# Interface mutations in a nanobody designed against ferredoxin

The target was a ferredoxin from Pseudomonadota.

Target sequence: MIEVTFVTNDGKTVQAPENSNLLRVSLREQGGIPFKCGGGICGTCRCRIEEGQEHTDPVKKKEKNHLSEEDIEQGYRLACQTFLLGNVKVAWG

Starting nanobody, numbered sequentially rather than by an antibody scheme: QLQLVESGGGLVQAGGSMRLSCAASRNIRNFEVGWHRQAPGKQRELVAKIYHERPDYADSVKGRFTISRDNTKNTVYLQMNSLKVEDTAVYYCAALSYLLRKDYWGQGTQVTVSS

Co-folded model of the target and the binder:
Amino acid sequence: MIEVTFVTNDGKTVQAPENSNLLRVSLREQGGIPFKCGGGICGTCRCRIEEGQEHTDPVKKKEKNHLSEEDIEQGYRLACQTFLLGNVKVAWG
Amino acid sequence: QLQLVESGGGLVQAGGSMRLSCAASRNIRNFEVGWHRQAPGKQRELVAKIYHERPDYADSVKGRFTISRDNTKNTVYLQMNSLKVEDTAVYYCAALSYLLRKDYWGQGTQVTVSS
């Protein structure tokens, strides 16, 4: 089990299985990450990984349609494209 | 591209102290930043690294060297105390973006410890 903290939602902290999709965890646990398509097309599920960037899968090509390299360096990912291998803290907005 | 510039190196007597600085061209708060060194004829080795205020040190420098960062100045420091002749090397700053799987390196600064 890994720990996911939704910083923007008062630090709500939940547990999820290893290799869980970040957006799906947020939906299941009412984490609050915004979304529209869930497939990486619209970019609405943009979030910032504030801790645990080393605990995520590699950034996908389609994420770069919505995020610059500088955005990614600063911690931004699309939640719908992000899988979690360890504890993370995420924010948005 | 992220640029890293080391400074603070030079000549120092054994037992002395020296502080190295690594200045970044933009915010490096979310990077793992480390100091590496390479002595003549030897392989480059990690000396110290820091990520989210968690430092880690090579055994050879524990208790003598301290890594720290000041995110308001985009700068990472290496405080080196109780210097030994074997600490003589070129010291390099490196920054790793975990999300991009990409690292950036400075040009290095020479540290020479005389007996």
């Amino acid at each position: 089990m890994i720990e996911v903290t939704f910083v923007t939602n008062d630090g709500k902290t939940v547990q999820a299985p290893e290799n869980s999709n970040l957006l799906r965890v947020s939906l299941r646990e009412q984490g609050g990450i915004p979304f529209k398509c869930g497939g990486g097309i619209c970019g609405t599920c943009r979030c910032r990984i504030e801790e645990g960037q080393e605990h995520t899968d590699p950034v996908k090509k389609k994420e770069k349609n919505h995020l610059s390299e500088e955005d990614i360096e600063q911690g931004y990912r699309l939640a719908c494209q992000t899988f979690l291998l360890g504890n993370v803290k995420v924010a948005w907005g | 591209q992220l640029q890293l510039v080391e400074s603070g190196g030079g000549l120092v007597q054994a037992g002395g102290s020296m502080r190295l600085s690594c200045a970044a061209s933009r915010n490096i708060r979310n990077f793992e930043v480390g100091w590496h060194r390479q002595a003549p004829g030897k392989q480059r080795e990690l000396v110290a690294k820091i990520y989210h205020e968690r430092p880690d040190y090579a055994d050879s420098v524990k208790g003598r060297f301290t890594i720290s960062r000041d995110n308001t100045k985009n700068t990472v420091y290496l405080q080196m105390n109780s210097l030994k002749v074997e600490d003589t090397a070129v010291y390099y700053c490196a920054a790793l973006s975990y999300l991009l799987r990409k690292d950036y390196w400075g040009q290095g600064t020479q540290v020479t410890v005389s007996s």

All structures and effects on binding were predicted computationally, not measured.

1. The first round introduced Y98E and R101Q into CDR3 of the starting nanobody, the initial baseline. Y98 had rested against target Q53 and E54, while R101 had hydrogen-bonded to the backbone of target T56. Set against the baseline, the variant was predicted to be a far weaker binder. No reliable pose emerged, but adding a negative charge and removing a positive one probably suited this acidic surface poorly.

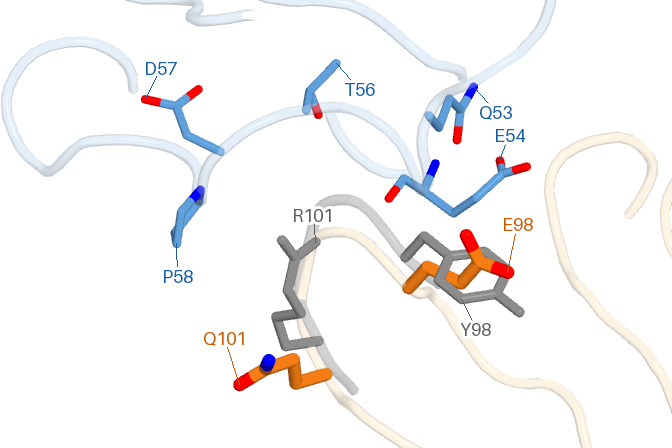
Y98E and R101Q laid onto the earlier pose, with old side chains gray, new ones orange, and target Q53, E54, T56, D57 and P58 blue. Dashes in these pictures mark polar contacts in a single prediction; a bond that most other predictions lack is treated as absent in the text.

2. S97Y enlarged a CDR3 serine that grazed target E73, and Y98A removed the ring lying against target Q53 and E54. With these swapped in, the nanobody ended up a weaker predicted binder. Its placement was uncertain, and either crowding at 97 or lost packing at 98 could have been responsible.

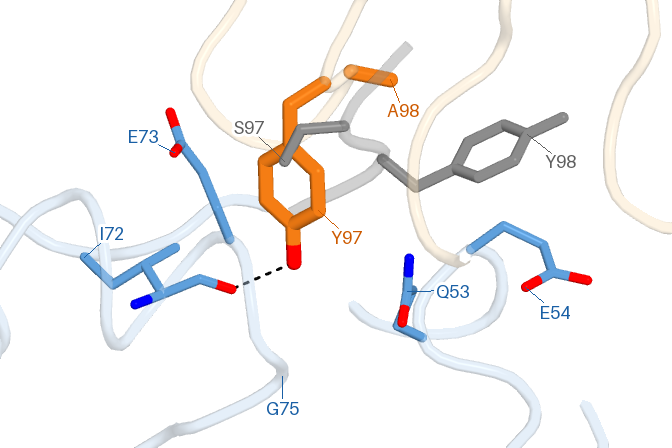
S97Y and Y98A with target Q53, E54, I72, E73 and G75.

3. CDR3 was changed by L96Y, at a position without steady target contact, and S97N, at the serine bordering target E73. What followed was enhanced predicted binding, and both mutations entered the baseline. N97 hydrogen-bonded to the backbone of target E73, whereas Y96 still made no lasting contact. The longer reach of the amide offered a plausible explanation, although an indirect contribution from Y96 could not be excluded.

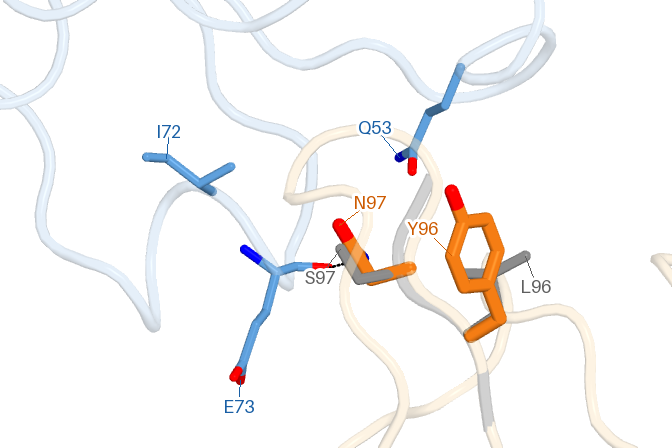
S97N and L96Y with target Q53, I72 and E73.

4. Y51R replaced a CDR2 tyrosine that packed against and hydrogen-bonded to target E54. L99V shortened a CDR3 leucine seated among target Q53, I72, G75 and R77. The model suggested that the pair severely hindered recognition, and it gave no dependable pose. Valine, shorter and branched nearer the backbone, may have filled the leucine's site poorly, but its effect was not separated from the arginine's.

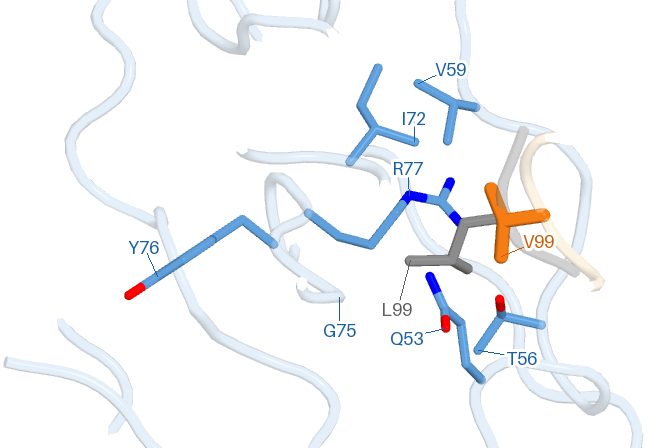
L99V with target residues including Q53, I72, G75 and R77.

5. Y98H and L99Y altered adjacent residues, the first touching target Q53 and E54, the second target Q53, I72, G75 and R77. Relative to the baseline, this variant was computed to bind much more weakly. It could not be placed with confidence. Tyrosine may have been too bulky at 99, and histidine offered less packing surface at 98.

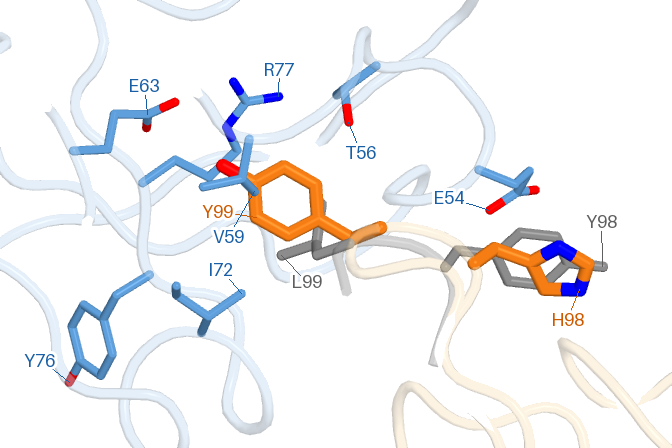
L99Y and Y98H laid onto the earlier pose, near target E54, V59, I72 and R77.

6. L99Y was next paired with Y51K, replacing both the leucine beside target I72 and R77 and the tyrosine bonded to target E54. The exchange left a far weaker binder in the prediction, with no trustworthy pose. Although lysine could in principle pair with glutamate, any such attraction apparently failed to offset the loss of the original side chains.

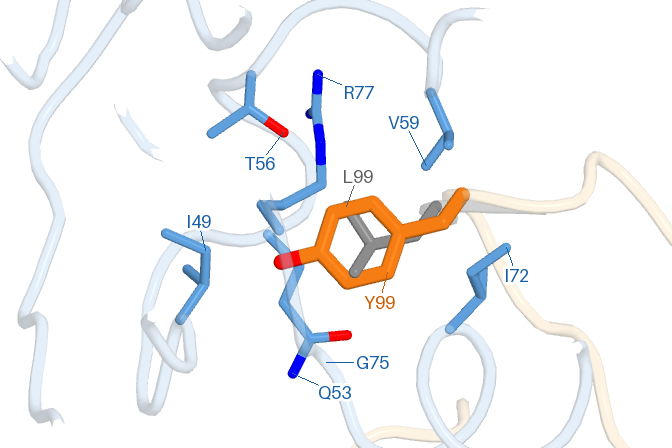
L99Y with target residues including I49, Q53, V59, I72 and R77.

7. F31Y added a hydroxyl to a CDR1 ring touching target E73, and L100F enlarged a CDR3 residue lying along the target helix at E69, I72 and E73. A large impairment of predicted binding followed. No clear pose was available to explain it, though both mutations added bulk against the same helix, where room may have been limited.

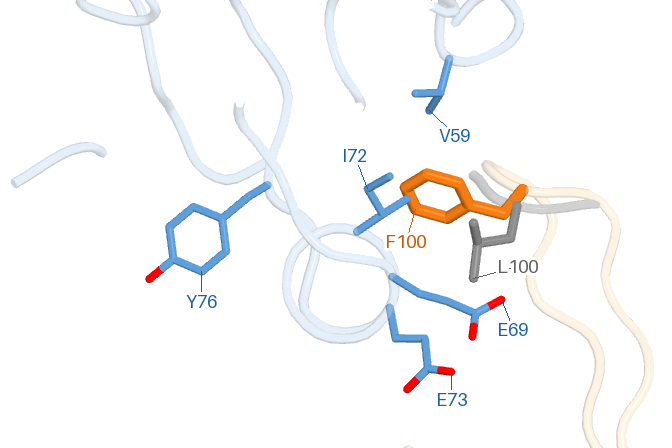
L100F laid onto the earlier pose, with target V59, E69, I72, E73 and Y76.

8. N97L removed the amide bonded to the backbone of target E73, while L100N replaced the leucine against target E69, I72 and E73. Modelling indicated that the pair enhanced recognition, and the variant became the baseline. L97 packed against target I72 and E73, whereas N100 only brushed I72. Binder N30 gained hydrogen bonds to target Q53 and the backbone of E73 and Q74, while binder N27 and Y104 lost theirs to Q74 and E73, respectively. Nonpolar packing at 97, together with this rearrangement, may have outweighed the contact surrendered at 100.

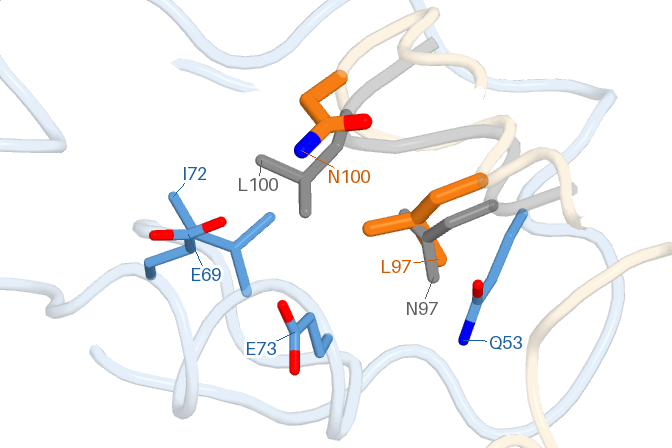
N97L and L100N with target Q53, E69, I72 and E73.

9. N30Y replaced the CDR1 asparagine bonded to target Q53, E73 and Q74, and L97N removed the leucine covering target I72 and E73. Compared with the baseline, the variant was a weaker predicted binder. Y30 lay against target R48, E50, Q53 and Q74, but N97 made only glancing contacts. Binder L99 also lost a backbone hydrogen bond to target V59, and binder R101 lost contact with target P58. A loosened CDR3 therefore seemed a likely cause.

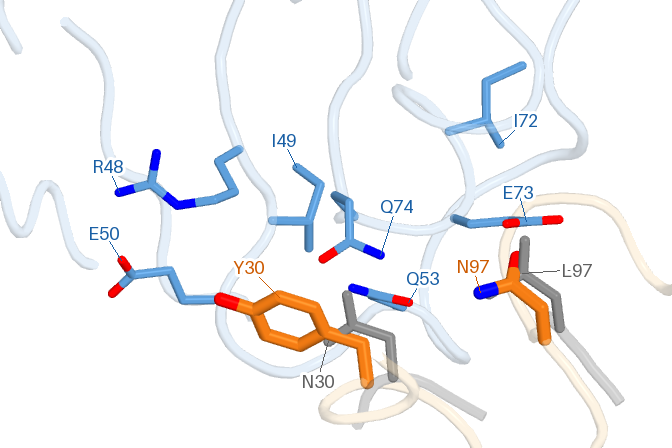
N30Y and L97N with target residues including R48, E50, Q53, I72 and E73.

10. R101V removed an arginine that bonded to the backbone of target T56 and leaned on P58. Y104N shortened a CDR3 tyrosine hydrogen-bonded to target E69. With both in place, the nanobody ended up binding far more weakly in the model. The pose changed, and neither new residue held a steady contact, suggesting that one or both long side chains had helped fix the binder's orientation.

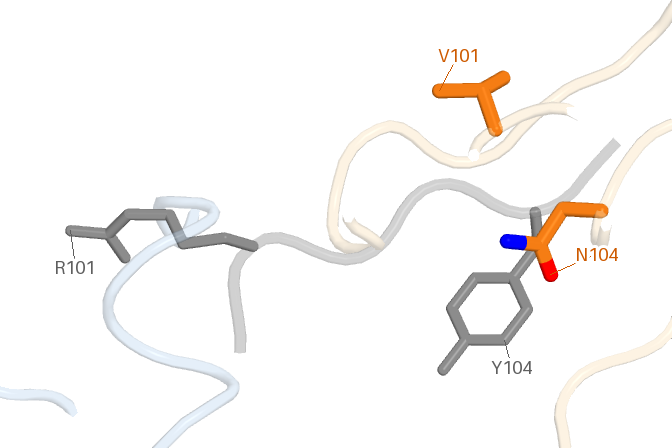
R101V and Y104N, with the old binder laid onto the new pose.

11. The binder was altered by F31R and Y98N, removing one ring from target E73 and another from target Q53 and E54. The computed consequence was a severe loss of binding, without a credible pose. Aromatic packing at one or both sites probably mattered more than any attraction between the new arginine and the acidic helix.

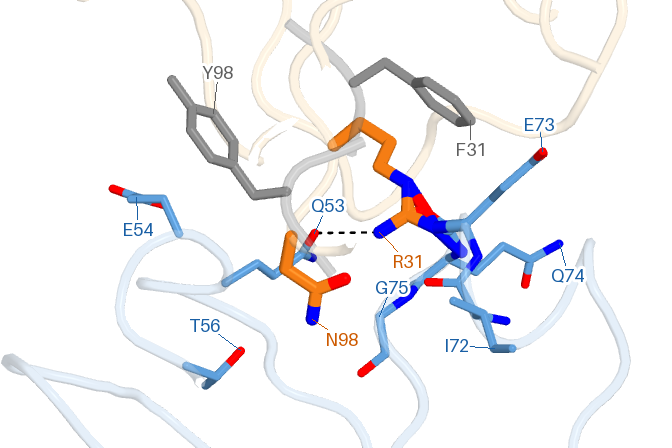
Y98N and F31R with target residues including Q53, E54 and E73.

12. L97S and L99S replaced two leucines that met at target I72. L97 also touched target E73, and L99 reached target Q53, G75 and R77. The calculation suggested that the serines greatly hindered recognition. No convincing complex was obtained, but such small polar residues would presumably have left the nonpolar patch around I72 poorly covered.

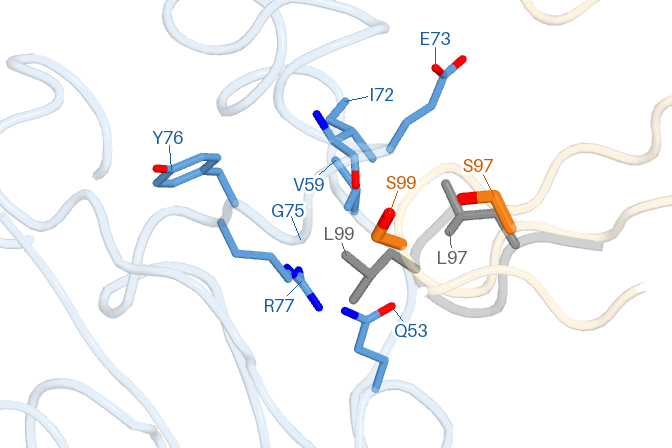
L99S and L97S laid onto the earlier pose, near target Q53, I72, E73 and R77.

13. N30T changed the asparagine bonded to target Q53 and the backbone of E73 and Q74, while Y51H changed the tyrosine bonded to target E54. Against the baseline, this variant was expected to bind more weakly. T30 kept only the Q53 interactions, and H51 touched E54 without a hydrogen bond. Binder L99 also lost contact with target I72. These losses apparently outweighed gains elsewhere, including a salt bridge from binder R29 to target E51.

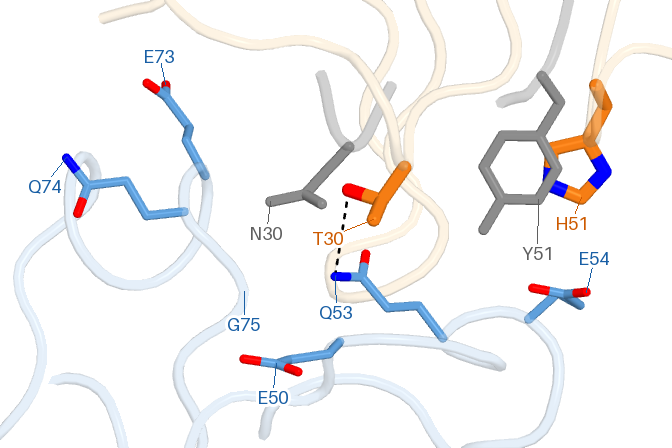
N30T and Y51H with target residues including Q53, E54, E73 and Q74.

14. N30Y again replaced the asparagine bonded to target Q53, E73 and Q74, now alongside N100M, at a residue that scarcely reached target I72. Swapping these in produced a stronger predicted binder, which became the baseline. Y30 spread across target E50, Q53, Q74 and G75, M100 packed against target E69 and I72, and binder N27 regained its backbone hydrogen bond to target Q74. Broader packing at both sites may have helped. The contrast with round 9 suggested that the outcome of a Y30 variant depended on the residues at 97 and 100.

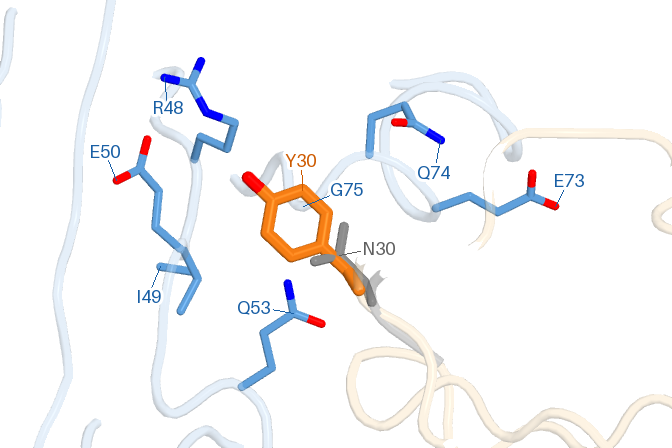
N30Y with target residues including E50, Q53, Q74 and G75.

15. CDR3 was modified by L97N and L99N, replacing the leucines that together covered target Q53, I72, E73, G75 and R77. The result was impaired predicted binding. Both amides retained some packing and hydrogen-bonded to the target backbone, N97 at E73 and N99 at I72 and Y76. Those bonds may not have repaid the cost of stripping water from polar groups, and binder Y30 also lost contact with target Q53 and G75.

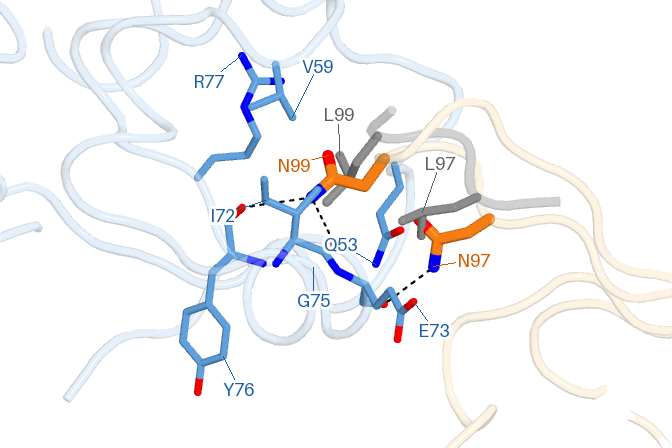
L99N and L97N with target residues including I72, E73, Y76 and R77.

16. Y51R and L97N replaced the tyrosine bonded to target E54 and the leucine against target I72 and E73. According to the model, the pair hindered recognition. R51 formed a salt bridge with E54, and N97 bonded to the E73 backbone. However, binder Y30 lost part of its packing and binder L99 lost its backbone bond to target V59, so the new polar contacts seemed to come at the expense of overall fit.

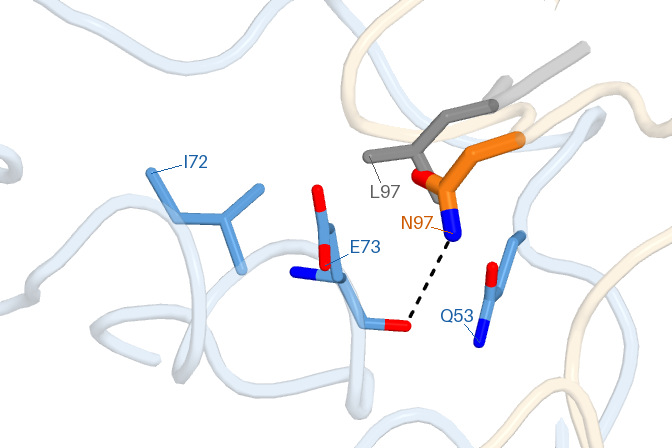
L97N with target Q53, I72 and E73.

17. Y30F removed the hydroxyl from the ring against target E50, Q53, Q74 and G75, and R101S shortened the arginine engaging target T56 and P58. Set beside the baseline, the variant was modelled as a weaker binder. F30 kept the same partners, whereas S101 lost the T56 hydrogen bond and merely skimmed P58. Binder R29 gained a salt bridge to target E50, apparently without compensating. The arginine's loss was the likelier cause, although it was not tested alone.

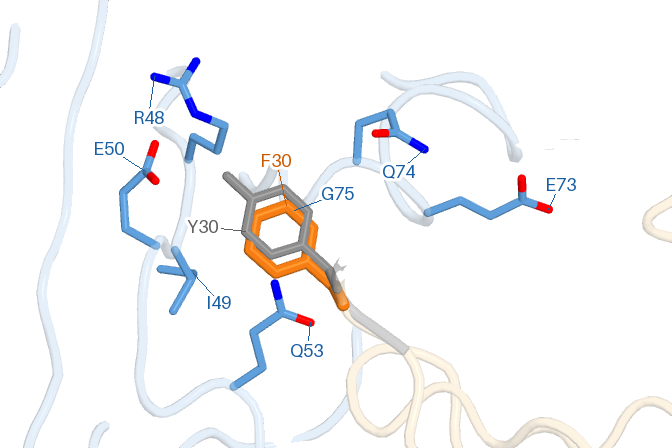
Y30F with target residues including E50, Q53, Q74 and G75.

The best design was that of round 14, which differed from the start by N30Y, L96Y, S97L and L100M. Its predicted binding ranked far above that of the starting nanobody, and its interface was modelled with moderate confidence.

Final sequence: QLQLVESGGGLVQAGGSMRLSCAASRNIRYFEVGWHRQAPGKQRELVAKIYHERPDYADSVKGRFTISRDNTKNTVYLQMNSLKVEDTAVYYCAAYLYLMRKDYWGQGTQVTVSS

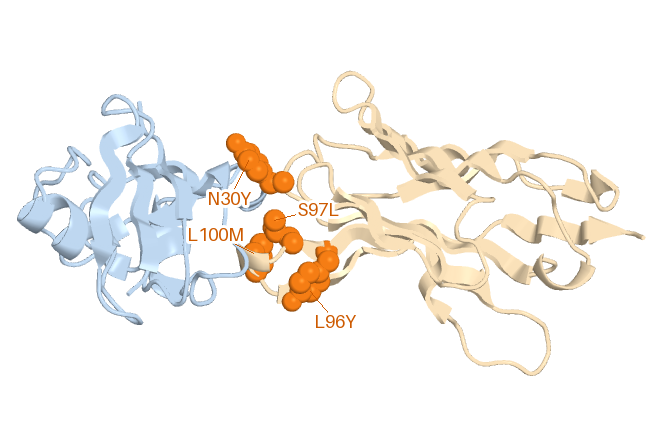
The final complex, with the target pale blue, the binder pale orange, and side chains that differ from the start as orange spheres.

Because mutations always came in pairs, the preferences at single positions remained inferences. The predictions favored a nonpolar CDR3 cluster around target I72, with leucine at binder positions 97 and 99 and flexible methionine at 100, although asparagine was tolerated at that last position. Around this cluster they favored aromatic binder residues: Y30 across target E50, Q53, Q74 and G75, F31 against target E73, and Y51 and Y98 beside target E54. Long polar side chains completed the interface, with binder R101 reaching the backbone of target T56, binder R26 pairing with target E73, and binder K102 and Y104 engaging target E69.

The predictions disfavored variants that made binder position 99 smaller, aromatic or polar, exchanged L97 for a polar residue, shortened R101, or replaced F31, Y51 or Y98. Despite the target's acidity, no variant with a positive charge at 31 or 51 improved, and new hydrogen bonds or salt bridges generally appeared to be poor substitutes for well-fitted packing.